The target is a DUF2185 domain-containing protein from Chitinophaga. Its binding site combines a hydrophobic patch on β-strands with acidic residues in a short helix and nearby loops.

Target sequence: MNKQFPDKLTTVVIVTKWVMHKYEPILYVFHHEEDGMWEFTGKTQGIEDEDYNIIGLGEAISLEPDLLDIADLPPGYRAIRRTARGPWQISRLPGEDMHQR

The starting binder was a 121-residue nanobody: QVQLVESGGGLVQAGGSLRLSCAASGFTFSVWRMEWYRQAPGKEREGVARIRRFGHGTRYADSVKGRFTISRDNAKNTVYLQMNSLKPEDTAVYYCNVLVLRLYGPSETYWGQGTQVTVSA

Predicted starting complex, target first:
Amino acid sequence: MNKQFPDKLTTVVIVTKWVMHKYEPILYVFHHEEDGMWEFTGKTQGIEDEDYNIIGLGEAISLEPDLLDIADLPPGYRAIRRTARGPWQISRLPGEDMHQR
Amino acid sequence: QVQLVESGGGLVQAGGSLRLSCAASGFTFSVWRMEWYRQAPGKEREGVARIRRFGHGTRYADSVKGRFTISRDNAKNTVYLQMNSLKPEDTAVYYCNVLVLRLYGPSETYWGQGTQVTVSA
């Protein structure tokens, strides 16, 4: 499947430090409706605000080519998988006060 | 250089209302978290309210729940604190604190200079 993100590869996206430094595979993908921002996180729960970083979309795809499988994820949706290389489970993001990752 | 400008403080009678603003400027990327802290004379600085960009919602100190409301305008990188039903014990210097995400670098926090709120009996 040759899906592509509608965003430019230079678009900034949000990740955690563990994803950025390759300690964790991306397991959670959020496409935020509020501003179209992408957020990619791994297995770590209870993420402290200081653990978030910004990278380029192209770099995120290089870290995790499997992101291309959900490049068409609409704003307001999330994709979650249990393990690296596993199938993505897609669902609508909850409202503003989401506490679950 | 990052700047935070707090405004909206002043003198108000008990039962009154004030709206504080904190505008953040001078950075390239998104503000992730905005908080209000306060410090009364002779007391430790304490957290009042927090708002995140996504997902985590708002939080309030127990002493202000139901009376204070935090909100943000992401387009202006501005946070607001609506303070209703003010009490003399709300008298303090109020500070905003913001966490800014940076490209390929660690996030950074910044503090404002503070704005005085005085609530008279």
């Amino acid at each position: 499947m040759n899906k592509q993100f509608p965003d430019k590869l230079t678009t900034v996206v949000i990740v955690t430090k563990w994803v950025m430094h390759k300690y964790e595979p991306i397991l959670y993908v959020f496409h935020h409706e509020e501003d179209g921002m992408w957020e990619f996180t791994g297995k770590t729960q209870g993420i402290e605000d200081e653990d978030y970083n910004i990278i380029g979309l192209g770099e995120a795809i290089s870290l995790e080519p499997d992101l291309l499988d959900i490049a068409d994820l609409p704003p307001g949706y999330r994709a979650i998988r249990r393990t690296a290389r596993g199938p993505w489970q897609i669902s609508r993001l909850p409202g503003e006060d989401m506490h679950q990752r | 250089q990052v700047q935070l400008v707090e405004s909206g403080g002043g003198l108000v009678q008990a039962g009154g209302s004030l709206r504080l603003s904190c505008a953040a400027s001078g950075f390239t990327f998104s503000v992730w978290r905005m908080e209000w802290y306060r410090q009364a004379p002779g007391k430790e600085r304490e957290g009042v309210a927090r708002i995140r960009r996504f997902g985590h919602g708002t939080r309030y100190a127990d002493s202000v729940k139901g009376r204070f409301t935090i909100s943000r305008d992401n387009a202006k990188n501005t946070v607001y604190l609506q303070m209703n039903s003010l009490k003399p014990e709300d008298t303090a210097v109020y500070y905003c604190n913001v966490l800014v995400l940076r490209l390929y670098g660690p996030s950074e926090t910044y503090w404002g200079q503070g704005t005085q709120v005085t609530v008279s009996a």

The structures and effects described here all come from computational prediction, with nothing measured. Numbering is sequential along each chain, not by an antibody scheme.

In the starting model, the binder's R33 and R52 formed salt bridges with target D49, R33 also with target E50, and R53 with target D35. Binder residues F29, W32, L101 and L103 covered the patch formed by target V12, I14, Y52, I54 and I55. This design was the first lead, and each candidate was built on and compared with the current lead.

The first candidate, S30N in CDR1, left predicted binding essentially unchanged. Serine had grazed target I54, and asparagine brushed target V12 and M37 as well. A polar amide probably had little to offer these nonpolar neighbours, and the edit was dropped.

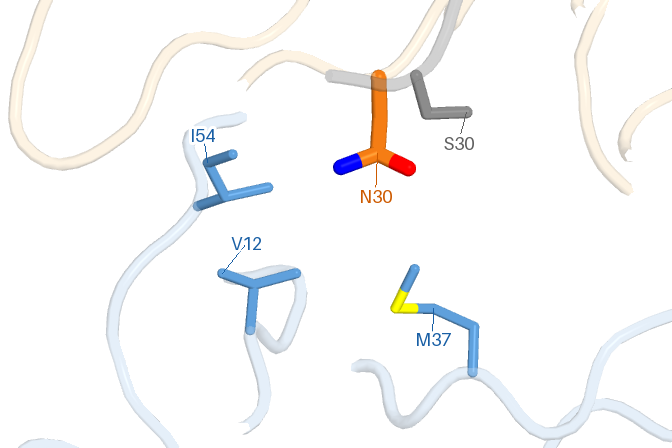
S30N near target V12, M37 and I54, with the old side chain in gray, the new one in orange and target residues in blue. Only one of the repeated predictions is pictured each time, with dashes for its possible hydrogen bonds; a bond that most other predictions lack is treated as absent in the text.

For F54Y in CDR2, the predicted effect was positive. Phenylalanine had rested against target H32, E34, D35 and M37. Tyrosine kept the first three contacts, exchanged target M37 for H99 and added a hydrogen bond to D35. Its hydroxyl plausibly suited a site where a ring lies beside a carboxylate. This candidate became the current lead.

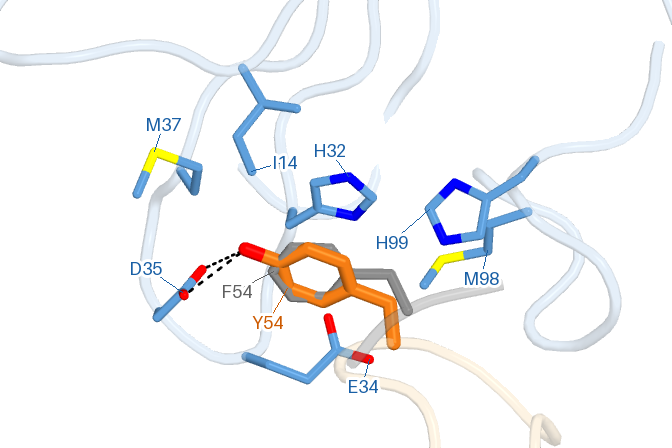
F54Y among target H32, E34, D35, M37 and H99.

Y54N/Y104L/P106Y brought a large predicted loss. The edits removed the CDR2 ring and the CDR3 tyrosine that had hydrogen-bonded to target E59, and replaced a proline at the edge of the interface. The binder could no longer be placed reliably, so its new contacts were unknown and no single edit could be blamed.

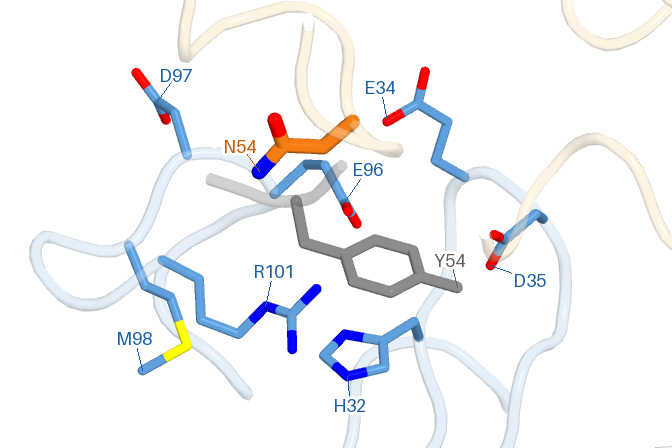
Y54N with target H32, E34, D35 and M98.

S107P, in CDR3, was predicted to stabilize the complex. Serine had hydrogen-bonded to the backbone of target E50, whereas proline lay against that residue. Since a hydrogen bond was given up, the benefit may have come from proline restricting the loop to a useful shape. The edit was carried forward.

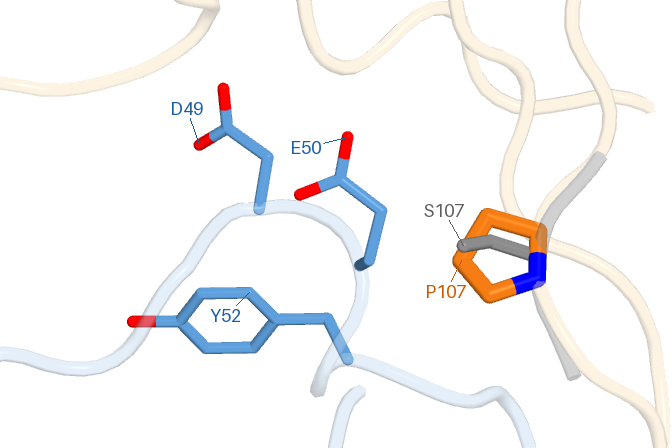
S107P beside target D49, E50 and Y52.

With F29W/R102Q, predicted binding was stronger. F29 in CDR1 had no persistent contact in the current lead, but the larger tryptophan reached target V12 and I54. In CDR3, glutamine kept arginine's backbone-to-backbone hydrogen bond with target I54, and elsewhere binder H56 gained a hydrogen bond to target E39. Added hydrophobic burial was a possible cause, although the two edits were not separated. Both entered the lead.

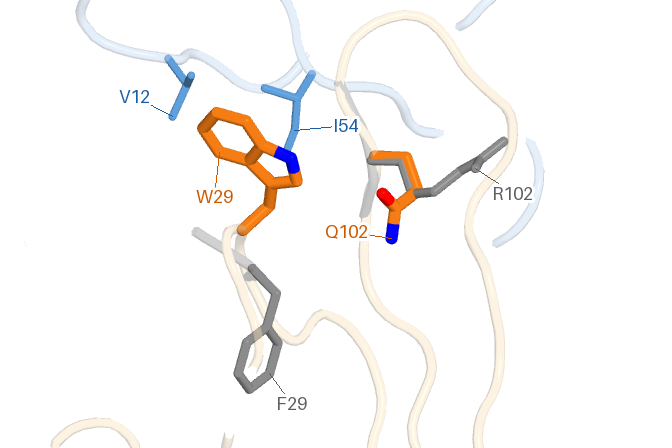
R102Q and F29W with target V12 and I54.

S30V/T109N made no appreciable difference to predicted binding. Valine lightly touched target I14, M37 and I54, where serine had no lasting contact, and binder position 109 stayed clear of the target. Meanwhile, binder Y54 lost a contact it had made with target M37, and binder H56 lost its bond to target E39. The lead was unchanged.

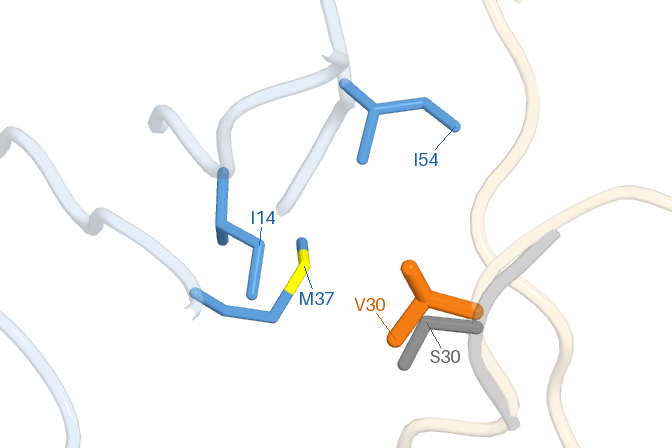
S30V near target I14, M37 and I54.

The next candidate, W29F/S30V/G105Q, gave a predicted gain. The restored phenylalanine only skimmed target I54, but valine now sat firmly against it. In CDR3, Q105 formed a backbone hydrogen bond to target N53, which glycine had merely brushed. Binder Q102 shifted its backbone bond from target I54 to N53, binder L101 also met N53, and binder L103 reached target V12.

CDR3 thus appeared to settle more closely along the target strand, though credit could not be assigned to one edit. Tryptophan at binder position 29 was evidently dispensable in this setting. This candidate became the current lead.

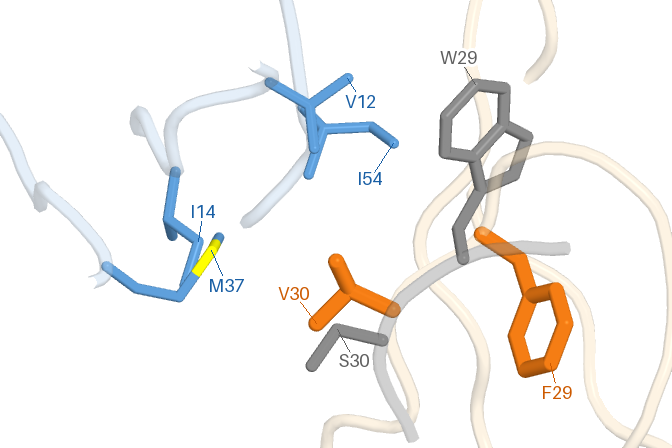
W29F and S30V with target V12, I14, M37 and I54.

Y54F was predicted to destabilize the complex. Phenylalanine kept tyrosine's contacts with target I14, H32 and D35 and added target M37, but could not hydrogen-bond to D35. A new bond from binder N74 to that aspartate did not make up the difference. Together with the earlier F54Y result, this pointed to the hydroxyl as the useful feature, and tyrosine stayed.

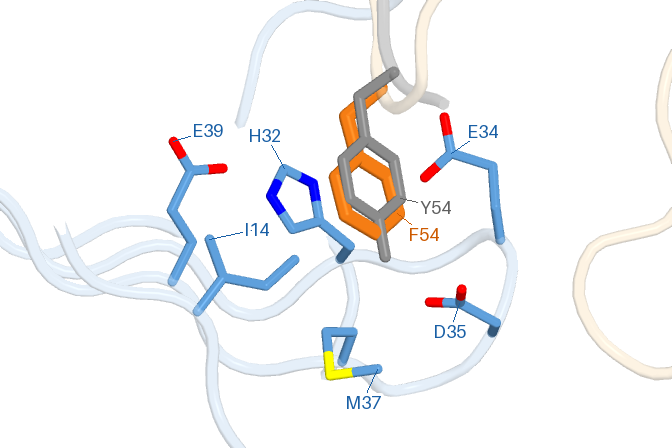
Y54F among target I14, H32, D35 and M37.

The candidate carrying L103A in CDR3 was predicted to bind worse. Leucine had spanned target V12, I54 and I55, while alanine scarcely reached I54. Binder Q102 and P107 also lost their contacts with target N53. A methyl group was probably too small to cover the hydrophobic patch, so leucine was retained.

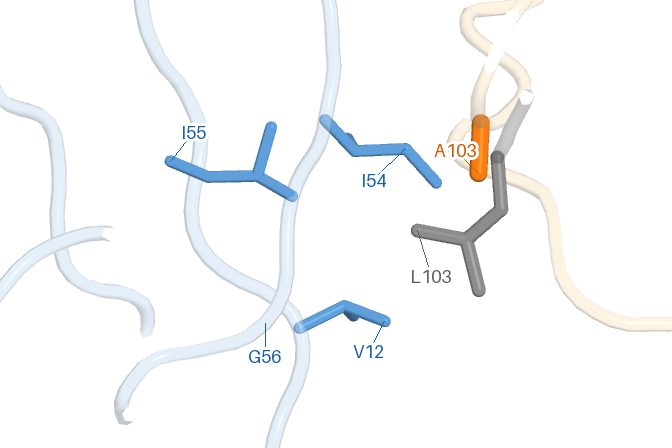
L103A beside target V12, I54 and I55.

For R53P/Y54F/P107S, the predicted effect was strongly negative. Both CDR2 edits removed a polar link to target D35: the arginine's salt bridge and the tyrosine's hydrogen bond. The new proline only grazed target E34. Serine at binder position 107 bonded to the backbone of target E50 in place of proline's contact with target N53. The loss seemed to exceed that of Y54F alone, but the other two edits could not be disentangled.

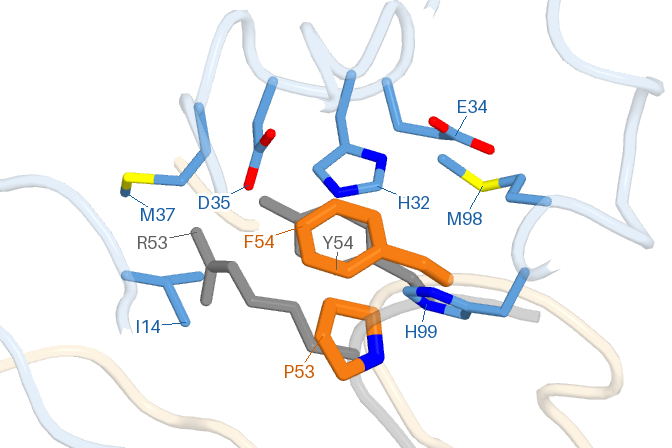
Y54F and R53P with target H32, E34, D35 and M37.

Predicted binding was weaker with Y54K/G55Y/L103T. Lysine lay against target E34 but reproduced neither the ring's contacts nor its bond to target D35. The new tyrosine at binder position 55 reached target H32 and L93, while threonine kept only a faint contact with target I54. The added CDR2 contacts apparently could not repay the losses, and the candidate was set aside.

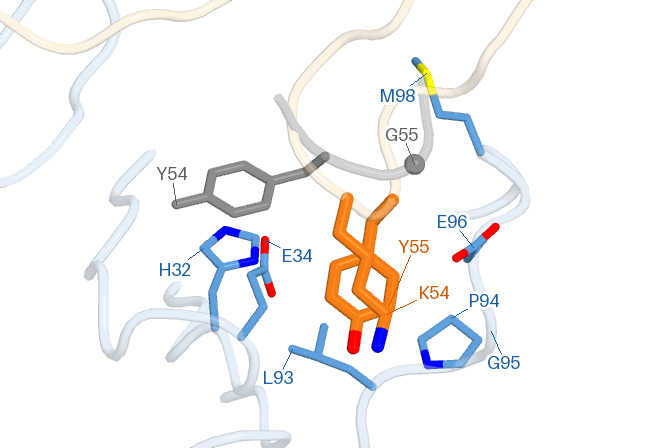
Y54K and G55Y near target H32, E34 and L93.

Y54F/L99V/L101F was predicted to destabilize the complex severely. In the lead's CDR3, L99 lay against target D49 and E50, and L101 against target I14, Y52, N53 and I54. Shortening one leucine and enlarging the other may have spoiled this fit, adding to the loss of the hydroxyl. With no dependable model of the new complex, that remained conjecture.

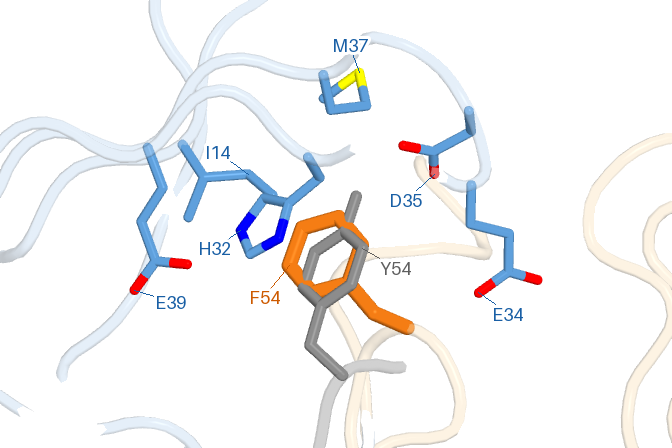
Y54F, with the variant laid onto the earlier design's pose, near target I14, H32, D35 and M37.

A large predicted loss followed R53L/L103G/P107R. Leucine at binder position 53 could not form the salt bridge with target D35. Glycine made a backbone hydrogen bond to target N53 but had no side chain to cover the hydrophobic patch. The new arginine contacted target E50 and bonded to its backbone, while binder R33 lost its salt bridge to that glutamate. An extra positive charge near the acidic helix did not rescue this combination.

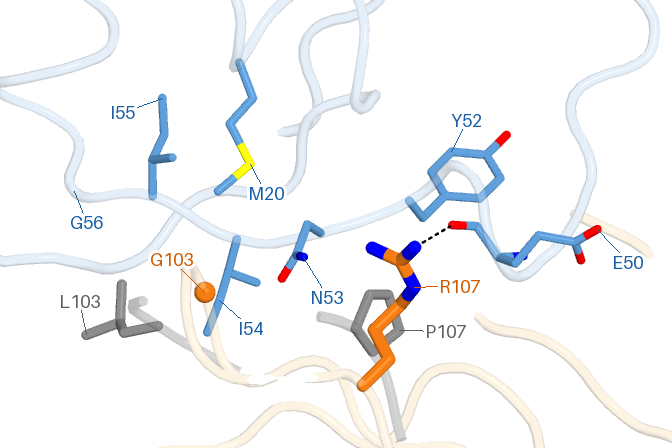
L103G and P107R with target E50, N53, I54 and I55.

L101I had a negative predicted effect. Isoleucine kept the contacts with target Y52, N53 and I54 but lost target I14. Binder Q102 and Q105 both lost their backbone bonds to target N53, and binder L103 left target V12. The two side chains are isomers, so shape was the likely cause: branching nearer the backbone may have shortened the reach and disturbed the loop. Leucine stayed.

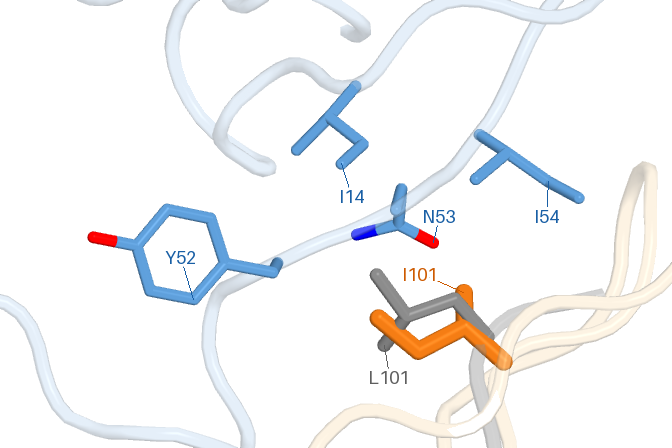
L101I among target I14, Y52, N53 and I54.

V30S/Y54F/P107S was predicted to bind much worse. All three edits restored starting residues. The serines made only marginal contact, at binder position 30 with target I54 and at 107 with target E50, and phenylalanine again lacked the bond to target D35. Binder L101 and Q102 also let go of target N53. The result supported the value of the lead's three residues as a group.

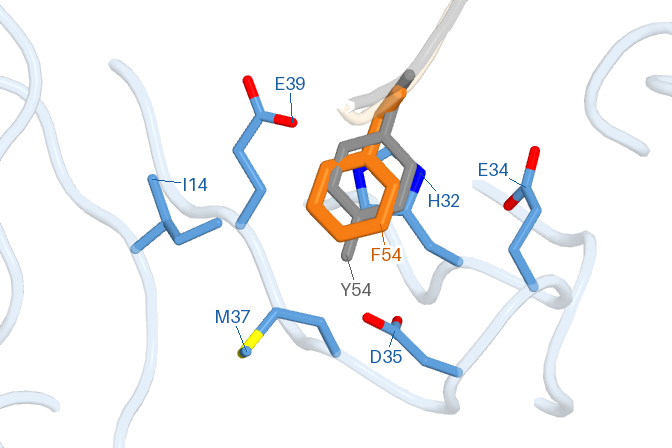
Y54F with target I14, H32, D35 and M37.

With F29Y/Y54H/P106F came a predicted loss. Histidine preserved a hydrogen bond to target D35, but its smaller ring contacted target M37 in place of I14. Tyrosine at binder position 29 remained peripheral, and phenylalanine at 106 found no stable partner. Binder L101 also lost target I14. The bond to target D35 was therefore not enough in this combination, although either the histidine or the other edits could have been responsible.

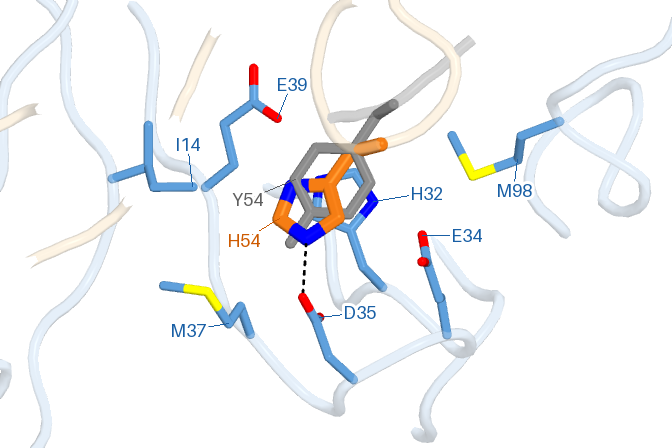
Y54H near target I14, H32, D35 and M37.

Y54I/L99I made predicted binding far weaker. Isoleucine at binder position 54 touched target H32 and M37 but lost target I14 and D35. At binder position 99, it kept target E50 and lost D49. Hydrophobicity alone seemed a poor substitute for the original shapes and the hydroxyl, though the share of each edit was unknown.

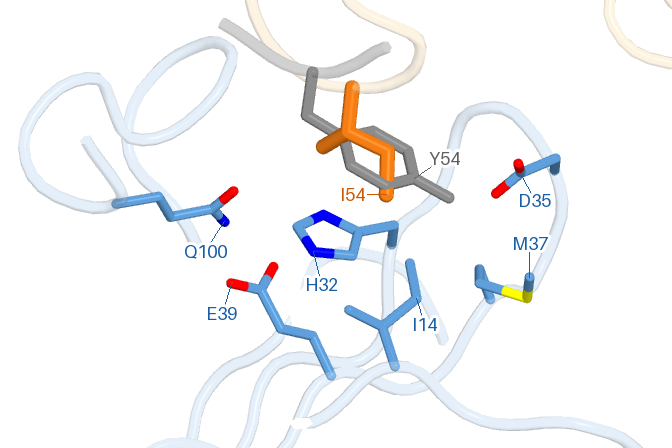
Y54I among target I14, H32, D35 and M37.

For P107L, the predicted effect was markedly negative. Leucine lay against target E50, whereas proline in the current lead had rested on target N53. Along CDR3, L99 lost target E50, L101 lost target I14, and Q102 lost its backbone bond to target N53. These scattered losses from one edit suggested that proline's compact, rigid ring helped to position the whole loop.

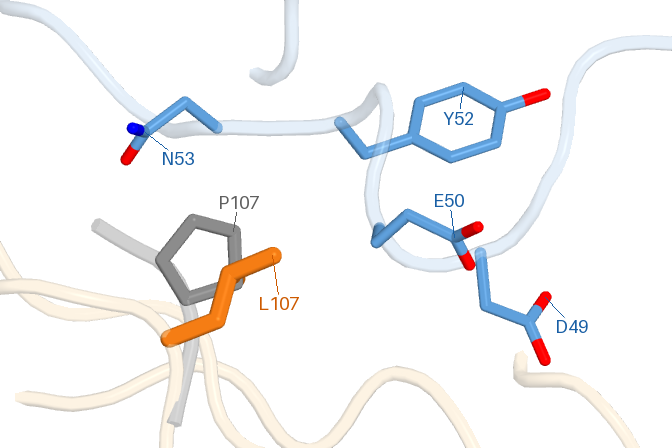
P107L beside target D49, E50, Y52 and N53.

The best design overall was the lead established by W29F/S30V/G105Q. It differed from the start by S30V/F54Y/R102Q/G105Q/S107P, had a confidently modelled interface and was predicted to bind far better.

Final sequence: QVQLVESGGGLVQAGGSLRLSCAASGFTFVVWRMEWYRQAPGKEREGVARIRRYGHGTRYADSVKGRFTISRDNAKNTVYLQMNSLKPEDTAVYYCNVLVLQLYQPPETYWGQGTQVTVSA

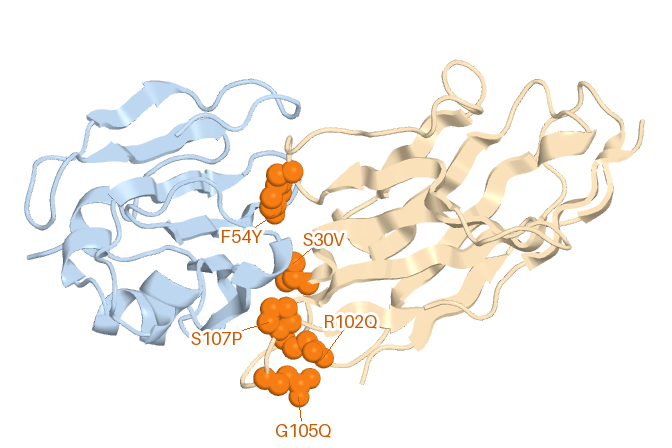
The whole final complex, with the target in pale blue, the binder in pale orange and side chains that differ from the start as orange spheres.

Against this target, the predictions favor a binder that covers the hydrophobic strands and pairs with the acidic residues around them. Leucines at binder positions 101 and 103, accompanied by V30 and W32, suit the patch of target V12, I14, Y52, I54 and I55. Tyrosine at binder position 54 supplies both a ring for target I14 and H32 and a hydrogen bond for target D35. Proline is favored at binder position 107, in a CDR3 whose backbone bonds to target N53 at Q102 and Q105.

The final model also pairs binder R33 with target D49 and E50, binder R52 with target D49, binder R53 with target D35, and framework R72 with target E34 and E96, although none of these arginines was tested alone. The predictions argue against removing the hydroxyl at binder position 54, shrinking L103, putting isoleucine at 101 or replacing P107 with leucine. Changes to binder R53 and L99 appeared only in combinations with large predicted losses, so they too call for caution.